Side-chain substitutions in a nanobody designed against a HigA-family antidote protein

The target, a bacterial addiction module antidote protein of the HigA family, had the sequence: MPGKSKSRTTTSRGVVRRLPKKRPPTHPGEMLLEEFLQPMGISQSAFAQRLGVSYPRLNEIVNGHRSVTPDTALRLAQVLGMSADFWLGLQQDWDLWQAMHGDGAEEISRLEPIVHGGT

The starting binder, a 121-residue nanobody, had the sequence: EVQLVESGGGTVQPGGSLRLSCEVSGTGISIINLGWDRQAPGKQRELVATINSVGTTNYADSVKGRFAISRDKDKNTVYLEMNNLKPEDTAVYYCDVLYFDGRLRRVLRSWGQGTQVTVSS

Predicted structure:
Amino acid sequence: MPGKSKSRTTTSRGVVRRLPKKRPPTHPGEMLLEEFLQPMGISQSAFAQRLGVSYPRLNEIVNGHRSVTPDTALRLAQVLGMSADFWLGLQQDWDLWQAMHGDGAEEISRLEPIVHGGT
Amino acid sequence: EVQLVESGGGTVQPGGSLRLSCEVSGTGISIINLGWDRQAPGKQRELVATINSVGTTNYADSVKGRFAISRDKDKNTVYLEMNNLKPEDTAVYYCDVLYFDGRLRRVLRSWGQGTQVTVSS
């Protein structure tokens, strides 16, 4: 039986759909807090020290106010064993969703695709 | 895609022991969390135990001290050692995998078909 795509929820099951139109994907900071820091019982201060980053930098990532950069993704991959591609992928999905639902989205939707041949 | 193969269920007397295993396979996947859920007749599915990518374990209160979850570091196989089994542990036990699918670029959760554990009173 192949694996199934399921929505991620806190009640009955967790499935994260790529780019759902009606709600945002999981921010990498939320993933870090809920699936790693909380189960490990490690404080953000202690974890920041383990990553070699400042506490404010980590706190802002956890709260969704700062992006995971490639440098941060590599540090997370080293410490937690999840790949940098995993962390950057979550950030990419979040950034795209924000852009698709942000102030510039209407202007973008009005751009004309380049087409070949006559009208 | 992910495939889950569960084994180790069966019937035991109260106080007995069983070891469940689940082999997780798939190309381009990264395991975030592995675990076991169970569902007894007429009850809702409940979380039993989990283990994450750095080896942190968590247990339902009803099984603490009796069950032990572990993972084979060389492959994606998770085990549940169940000791001092009680009639209330009778249920279908499901392997539970939270993973990142690199091809789909999605975090997904999947369950196996389940394996029956029966503790006869």

The site was largely helical, with target Met31, Phe36, Pro39, Met40, Leu80 and Phe86 offering nonpolar surface beside polar residues such as Glu35 and Asp85. All three binder loops, CDR1 to CDR3, touched it. Numbering is sequential along each chain and follows no antibody scheme. All structures and changes in binding were computed, and none was measured. Each variant was made from the best binder so far, called the working design, and compared with it.

Threonine in place of Asn52, with glutamate in place of Leu108, strongly disfavored predicted binding. Asn52 had lain lightly against target Glu35, Phe36, Pro39 and Met40, and Leu108 had grazed target Val16. The variant could not be placed reliably, and these faint contacts did not explain the loss.

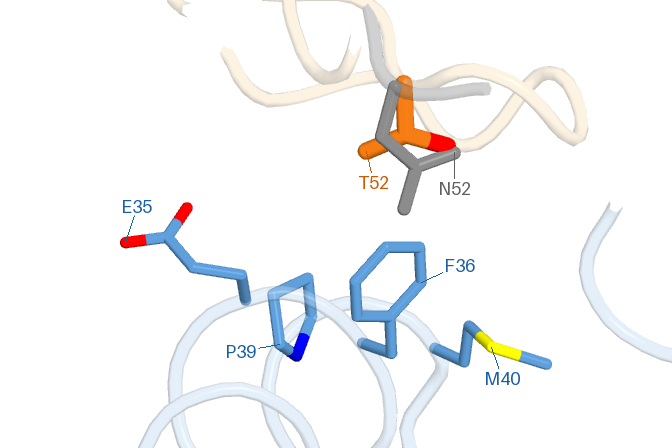
Threonine (orange) in place of binder Asn52 (gray), with target Glu35, Phe36, Pro39 and Met40 (blue). In every panel, a dashed line is a polar contact in that particular model; some don't hold up in repeat predictions, and the text doesn't count them.

When the binder carried glycine in place of Leu98 and phenylalanine in place of Leu104, its predicted affinity fell sharply. Leu98 had rested on target Glu35, while Leu104 only brushed target Arg18. No dependable pose emerged, although glycine plausibly removed packing and loosened CDR3.

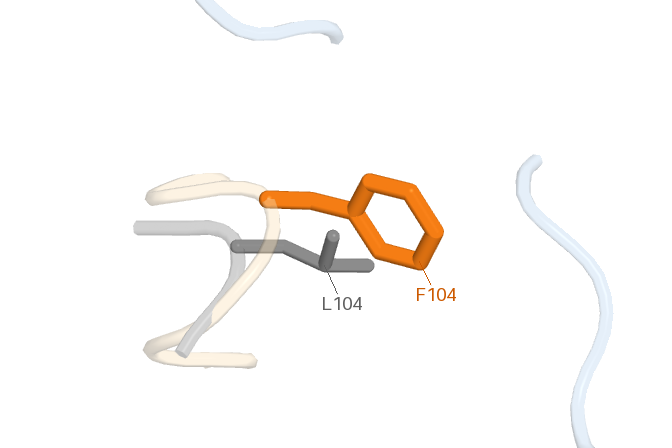
Phenylalanine in place of binder Leu104.

Against the working design, glycine in place of Ser30 with aspartate in place of Val54 gave much weaker modelled binding. Ser30 had scarcely reached target Met82, but Val54 had sat against target Met40 and Leu80. The new pose was uncertain, but burying a charge between those nonpolar residues would probably be costly.

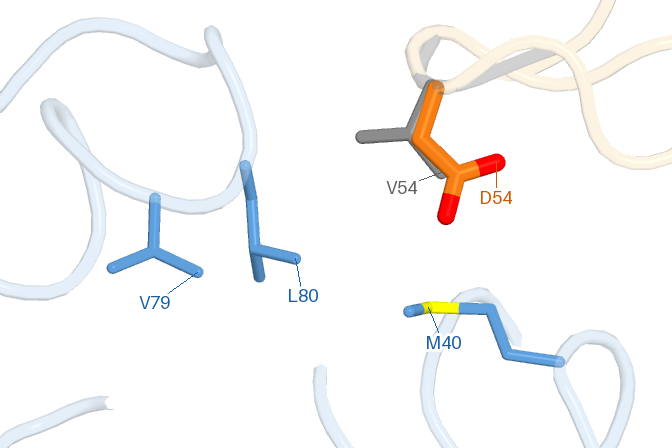
Aspartate in place of Val54, with target Met40, Val79 and Leu80.

A variant carrying glycine in place of both Val54 and Arg105, and isoleucine in place of Arg109, greatly underperformed the working design in predicted binding and had no reliable pose. The glycines removed Val54's nonpolar side chain and an arginine that had leaned on target Arg18, formed a salt bridge with target Asp85 and hydrogen-bonded to target Gln92. Arg109 had only skimmed target Val15.

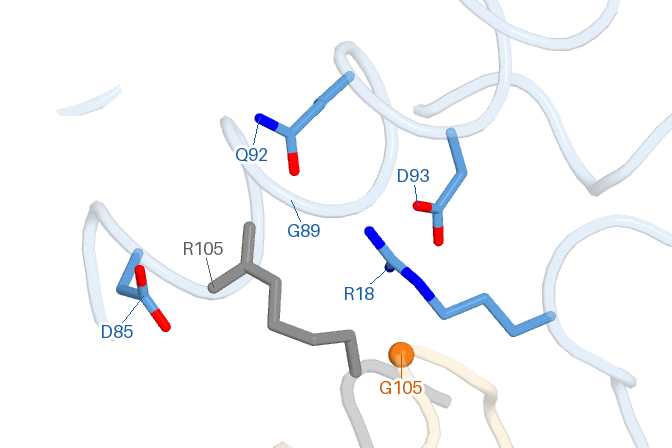
Glycine in place of Arg105, with target Arg18, Asp85 and Gln92.

Valine in place of Ile31, serine in place of Asn52 and histidine in place of Leu108 were expected to weaken the complex greatly. All three original residues had made only glancing contacts, Ile31 with target Met82, and the new pose was unresolved. Positions 52 and 108 had again changed together, so their effects could not be separated.

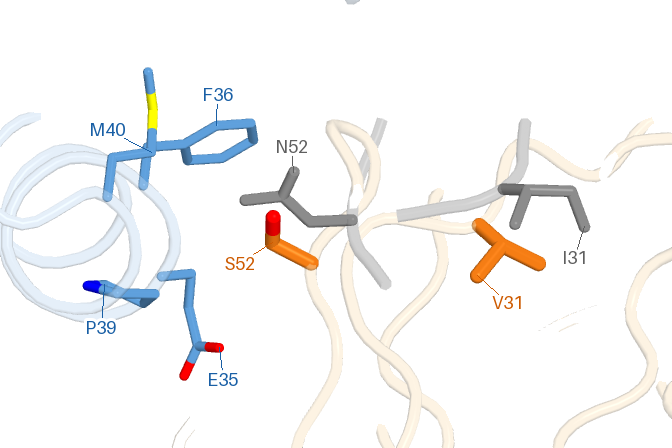
Serine in place of Asn52 and valine in place of Ile31, with target Glu35, Phe36, Pro39 and Met40.

Glycine in place of Arg105, on its own, was likely a setback for predicted binding. No trustworthy pose was found, but this isolated substitution suggested that the arginine's packing and its polar links to target Asp85 and Gln92 helped anchor CDR3.

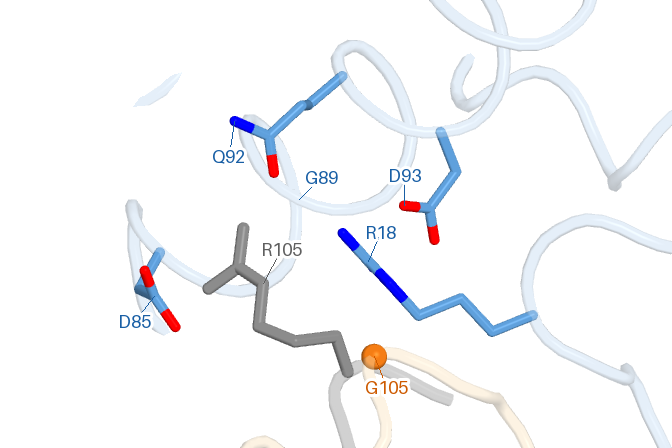
Glycine in place of Arg105, with target Asp85, Gly89, Gln92 and Asp93.

Tyrosine in place of Val107, with phenylalanine in place of Leu108, strongly disfavored computed binding. Val107 had fitted against target Met31, and Leu108 had lain at the edge of target Val16. Two aromatic rings may have crowded this region, though the pose was too uncertain to tell.

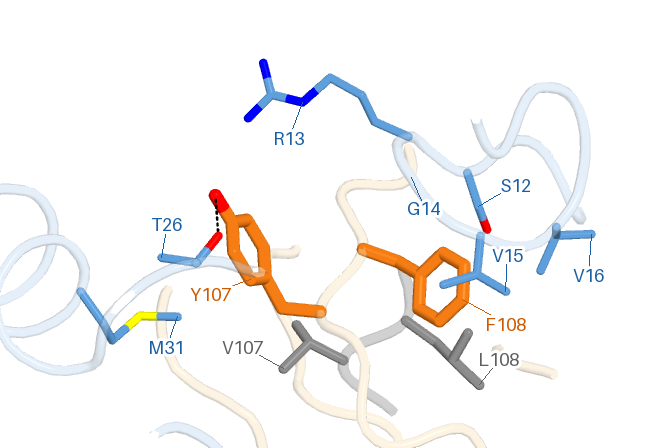
Tyrosine in place of Val107 and phenylalanine in place of Leu108, with target Val16, Thr26 and Met31.

When the binder carried alanine in place of both Ser53 and Thr56, and isoleucine in place of Leu104, its predicted affinity rose. Position 53 exchanged a hydrogen bond to the target Leu80 backbone for light contact with target Phe36, Leu80 and Met82. Ala56 retained the packing against target Pro39 and Met40, and Ile104 made no lasting contact. The binder shifted, bringing Val107 onto target Phe86. Small nonpolar residues may have suited this hydrophobic patch, but no substitution was isolated. All three entered the working design.

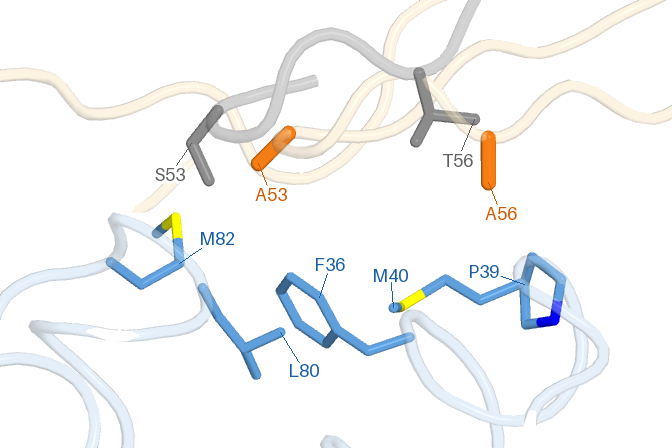
Alanine in place of Ser53 and Thr56, with target Phe36, Pro39, Met40, Leu80 and Met82.

Relative to that design, serine in place of Asn33 with arginine in place of Asn58 gave stronger predicted binding. In a shifted pose, position 33 lost its hydrogen bond to target Glu35, while the previously unengaged position 58 reached target Pro39. The arginine's long chain may have added useful packing, although either substitution could have been responsible. Both were kept.

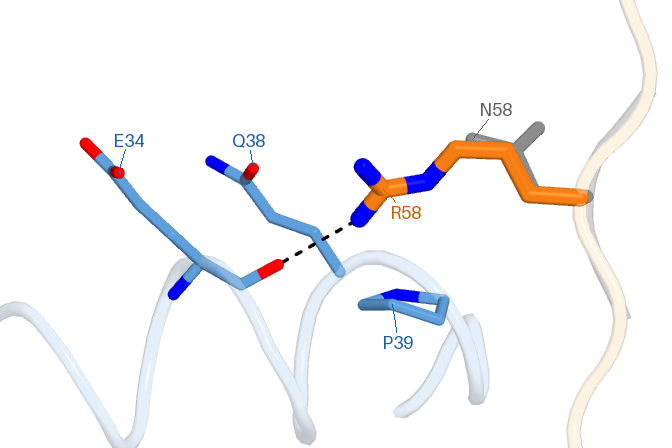
Arginine in place of Asn58, with target Glu34, Gln38 and Pro39.

A variant carrying tyrosine in place of Phe100 roughly matched the working design in modelled binding. The ring stayed on target Phe86 as the pose shifted, and a hydrogen bond formed to target Asp85, perhaps only repaying the cost of stripping water from the hydroxyl. The variant was set aside.

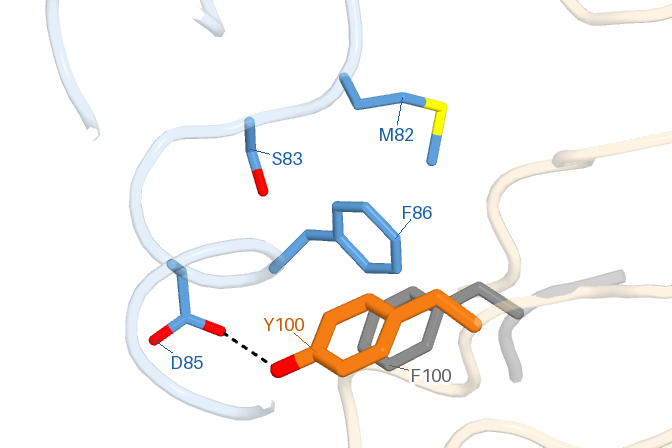
Tyrosine in place of Phe100, with target Asp85 and Phe86.

Tyrosine in place of Ser30, with glycine in place of Val107, was expected to weaken the complex severely. Tyr30 reached target Phe86, but position 107 lost its hold on target Met31 and Phe86. As the binder moved, Phe100 met target Leu90, and Arg105 settled against target Gln92 but lost its salt bridge. The new contacts apparently could not offset the losses.

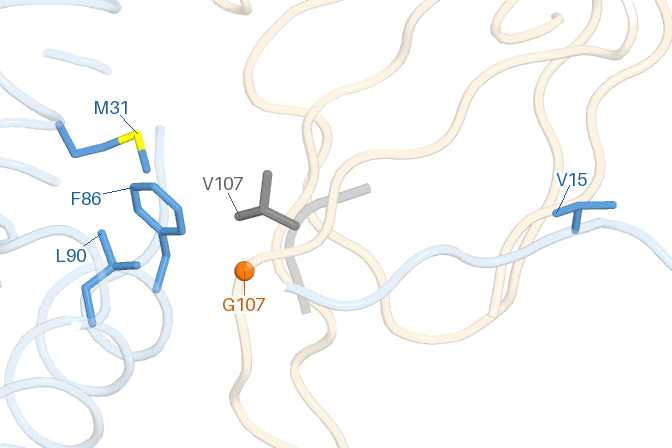
Glycine in place of Val107, with target Met31, Phe86 and Leu90.

Tyrosine in place of Leu98, with tryptophan in place of Leu108, was predicted to be a wash and was not retained. In an altered pose, Tyr98 kept target Glu35 and added target Met31, while position 108 had no stable contact before or after. The extra bulk seemed merely tolerated.

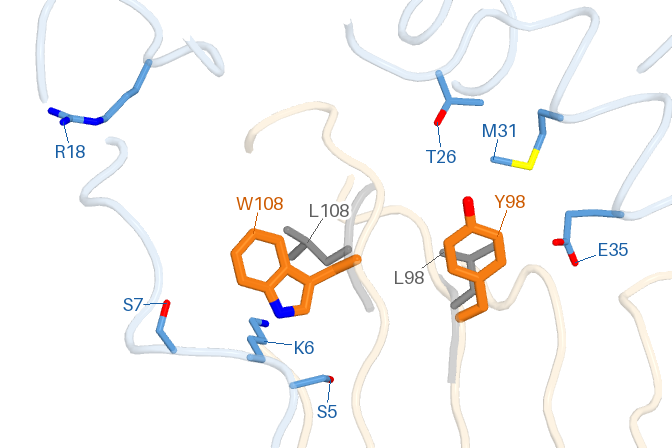
Tyrosine in place of Leu98 and tryptophan in place of Leu108, with target Arg18, Met31 and Glu35.

Tyrosine in place of Ala56, with leucine in place of Arg109, strongly disfavored predicted binding. Tyr56 kept target Met40 but lost Pro39, and position 109 moved from faint contact with target Arg8 and Glu35 to equally faint contact with target Ser12 and Arg13. Binder Val54 slid from target Met40 to Phe36, and Val107 left target Phe86. A large ring at position 56 may have displaced the binder, though the lost charge could also have mattered.

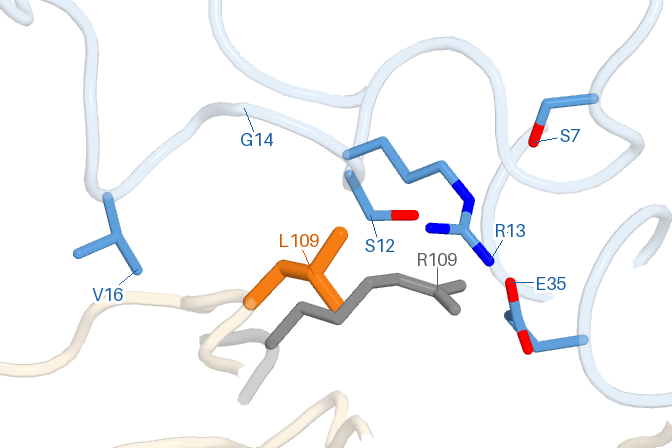
Leucine in place of Arg109, with target Ser12, Arg13 and Glu35.

When the binder carried tyrosine in place of Phe100 and serine in place of Arg103, its computed affinity rose. Tyr100 lay against target Phe86 and Leu90 and hydrogen-bonded to target Asp93. Arg105 switched its salt bridge from target Asp85 to Asp93, while Val107 lost target Phe86. Neither residue at position 103 made a steady contact. Since tyrosine alone had been neutral, serine probably acted indirectly, perhaps letting CDR3 settle toward target Asp93. Both substitutions were carried forward.

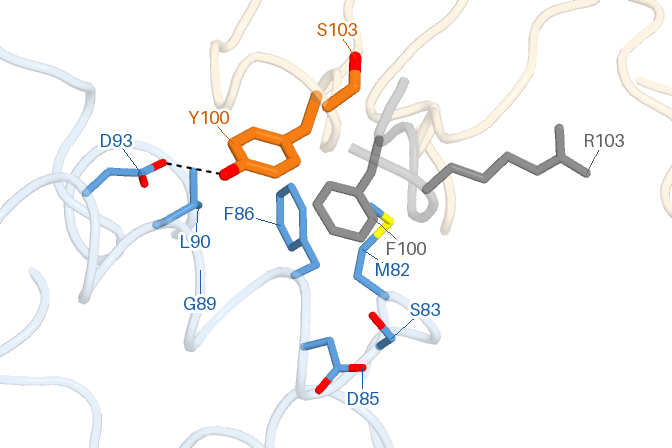
Tyrosine in place of Phe100 and serine in place of Arg103, with target Asp85, Phe86, Leu90 and Asp93.

Against this working design, glycine in place of Ala56, asparagine in place of Arg58 and isoleucine in place of Leu98 gave about equivalent predicted binding. Packing loosened at positions 56 and 98, while Asn58 still met target Pro39. A shift brought Asn52 onto target Phe36 and Arg106 onto target Pro25, possibly compensating. None of the three was adopted.

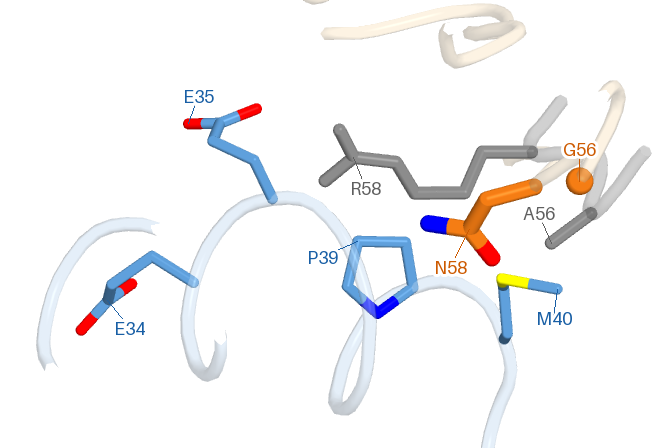
Asparagine in place of Arg58 and glycine in place of Ala56, with target Pro39 and Met40.

A variant carrying serine in place of Ala53, glutamine in place of Tyr100 and glycine in place of Arg105 fell far short of the working design in modelled binding. Position 53 eased away from target Met82, and Gln100 kept target Phe86 but lost Leu90 and Asp93. Gly105 gave up the salt bridge to target Asp93 and hydrogen bonds to target Gln92 and the Gly89 backbone. This agreed with the earlier cost of removing Arg105, although all three substitutions may have contributed.

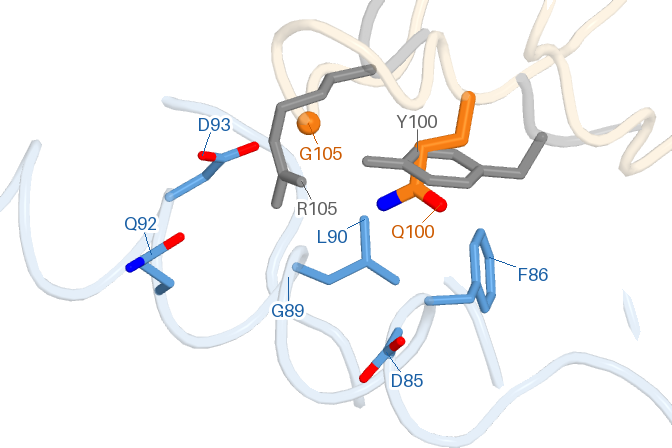
Glutamine in place of Tyr100 and glycine in place of Arg105, with target Phe86, Leu90, Gln92 and Asp93.

Asparagine in place of Ser30, with lysine in place of Arg106, was expected to leave the complex about as stable as before. Asn30 made fuller contact with target Phe86. Arg106 had sat near the like-charged target Lys22, whereas Lys106 had no persistent partner. These seemingly helpful changes brought no clear benefit and were not kept.

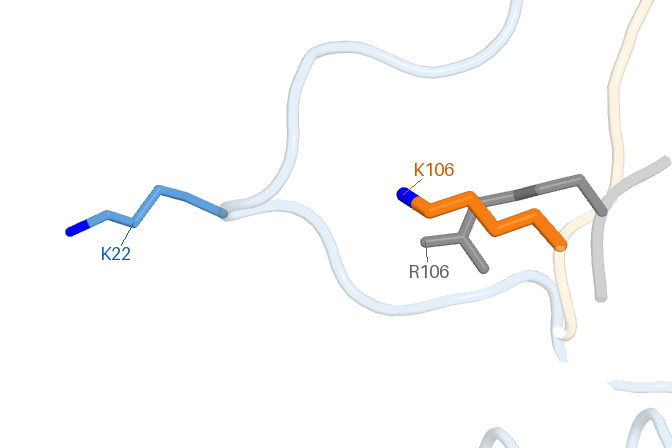
Lysine in place of Arg106, with target Lys22.

Tyrosine in place of Gly102 was likely an improvement in predicted binding. Glycine had made no stable contact, whereas tyrosine, in an adjusted pose, lay against target Phe86. The gain belonged to this single substitution and probably came from added aromatic packing. It joined the working design.

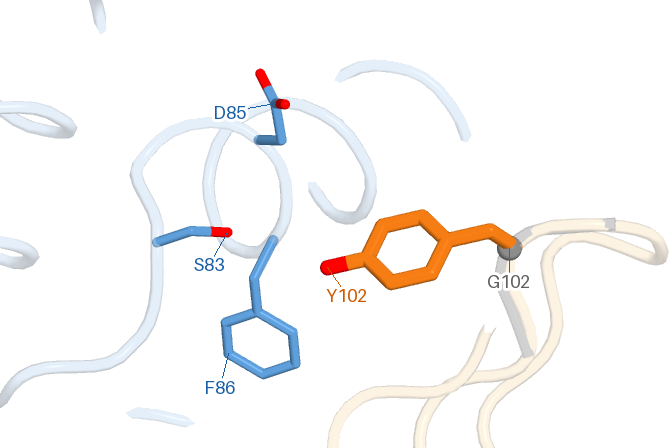
Tyrosine in place of Gly102, with target Ser83, Asp85 and Phe86.

The best design overall thus carried Ser33, Ala53, Ala56, Arg58, Tyr100, Tyr102, Ser103 and Ile104. It was predicted to bind far better than the starting nanobody, through a confidently modelled interface, and had the sequence: EVQLVESGGGTVQPGGSLRLSCEVSGTGISIISLGWDRQAPGKQRELVATINAVGATRYADSVKGRFAISRDKDKNTVYLEMNNLKPEDTAVYYCDVLYYDYSIRRVLRSWGQGTQVTVSS

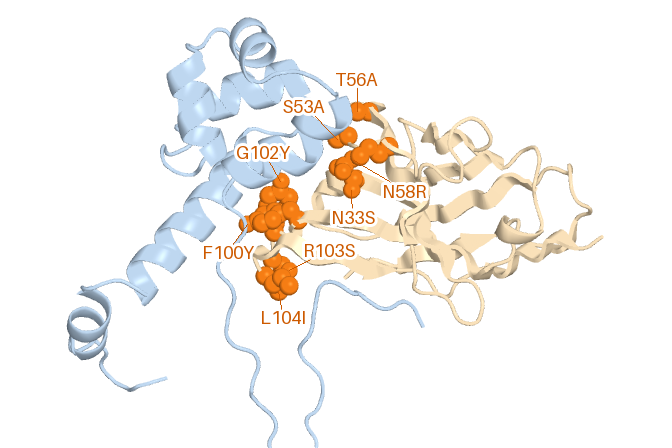
The final complex, with the target pale blue, the binder pale orange and the substituted side chains as orange spheres.

Taken together, the predictions favored a binder that covered two nonpolar patches and held a polar anchor beside them. Around target Pro39, Met40, Leu80 and Met82, they favored compact nonpolar residues at binder positions 53, 54 and 56, with Arg58 at the rim. Around target Met31 and Phe86, the interface rested on binder Ile32, which was never varied, Val107 and aromatic rings at 100 and 102. Binder Arg105 supplied the anchor at target Gly89, Gln92 and Asp93, joined at Asp93 by Tyr100 when Ser103 was present. The clearest substitution to avoid was glycine at 105. On the weaker evidence of combined substitutions, the predictions also disfavored aspartate or glycine at 54, a bulky ring at 56, glycine at 98, glycine or tyrosine at 107, and serine or threonine at 52.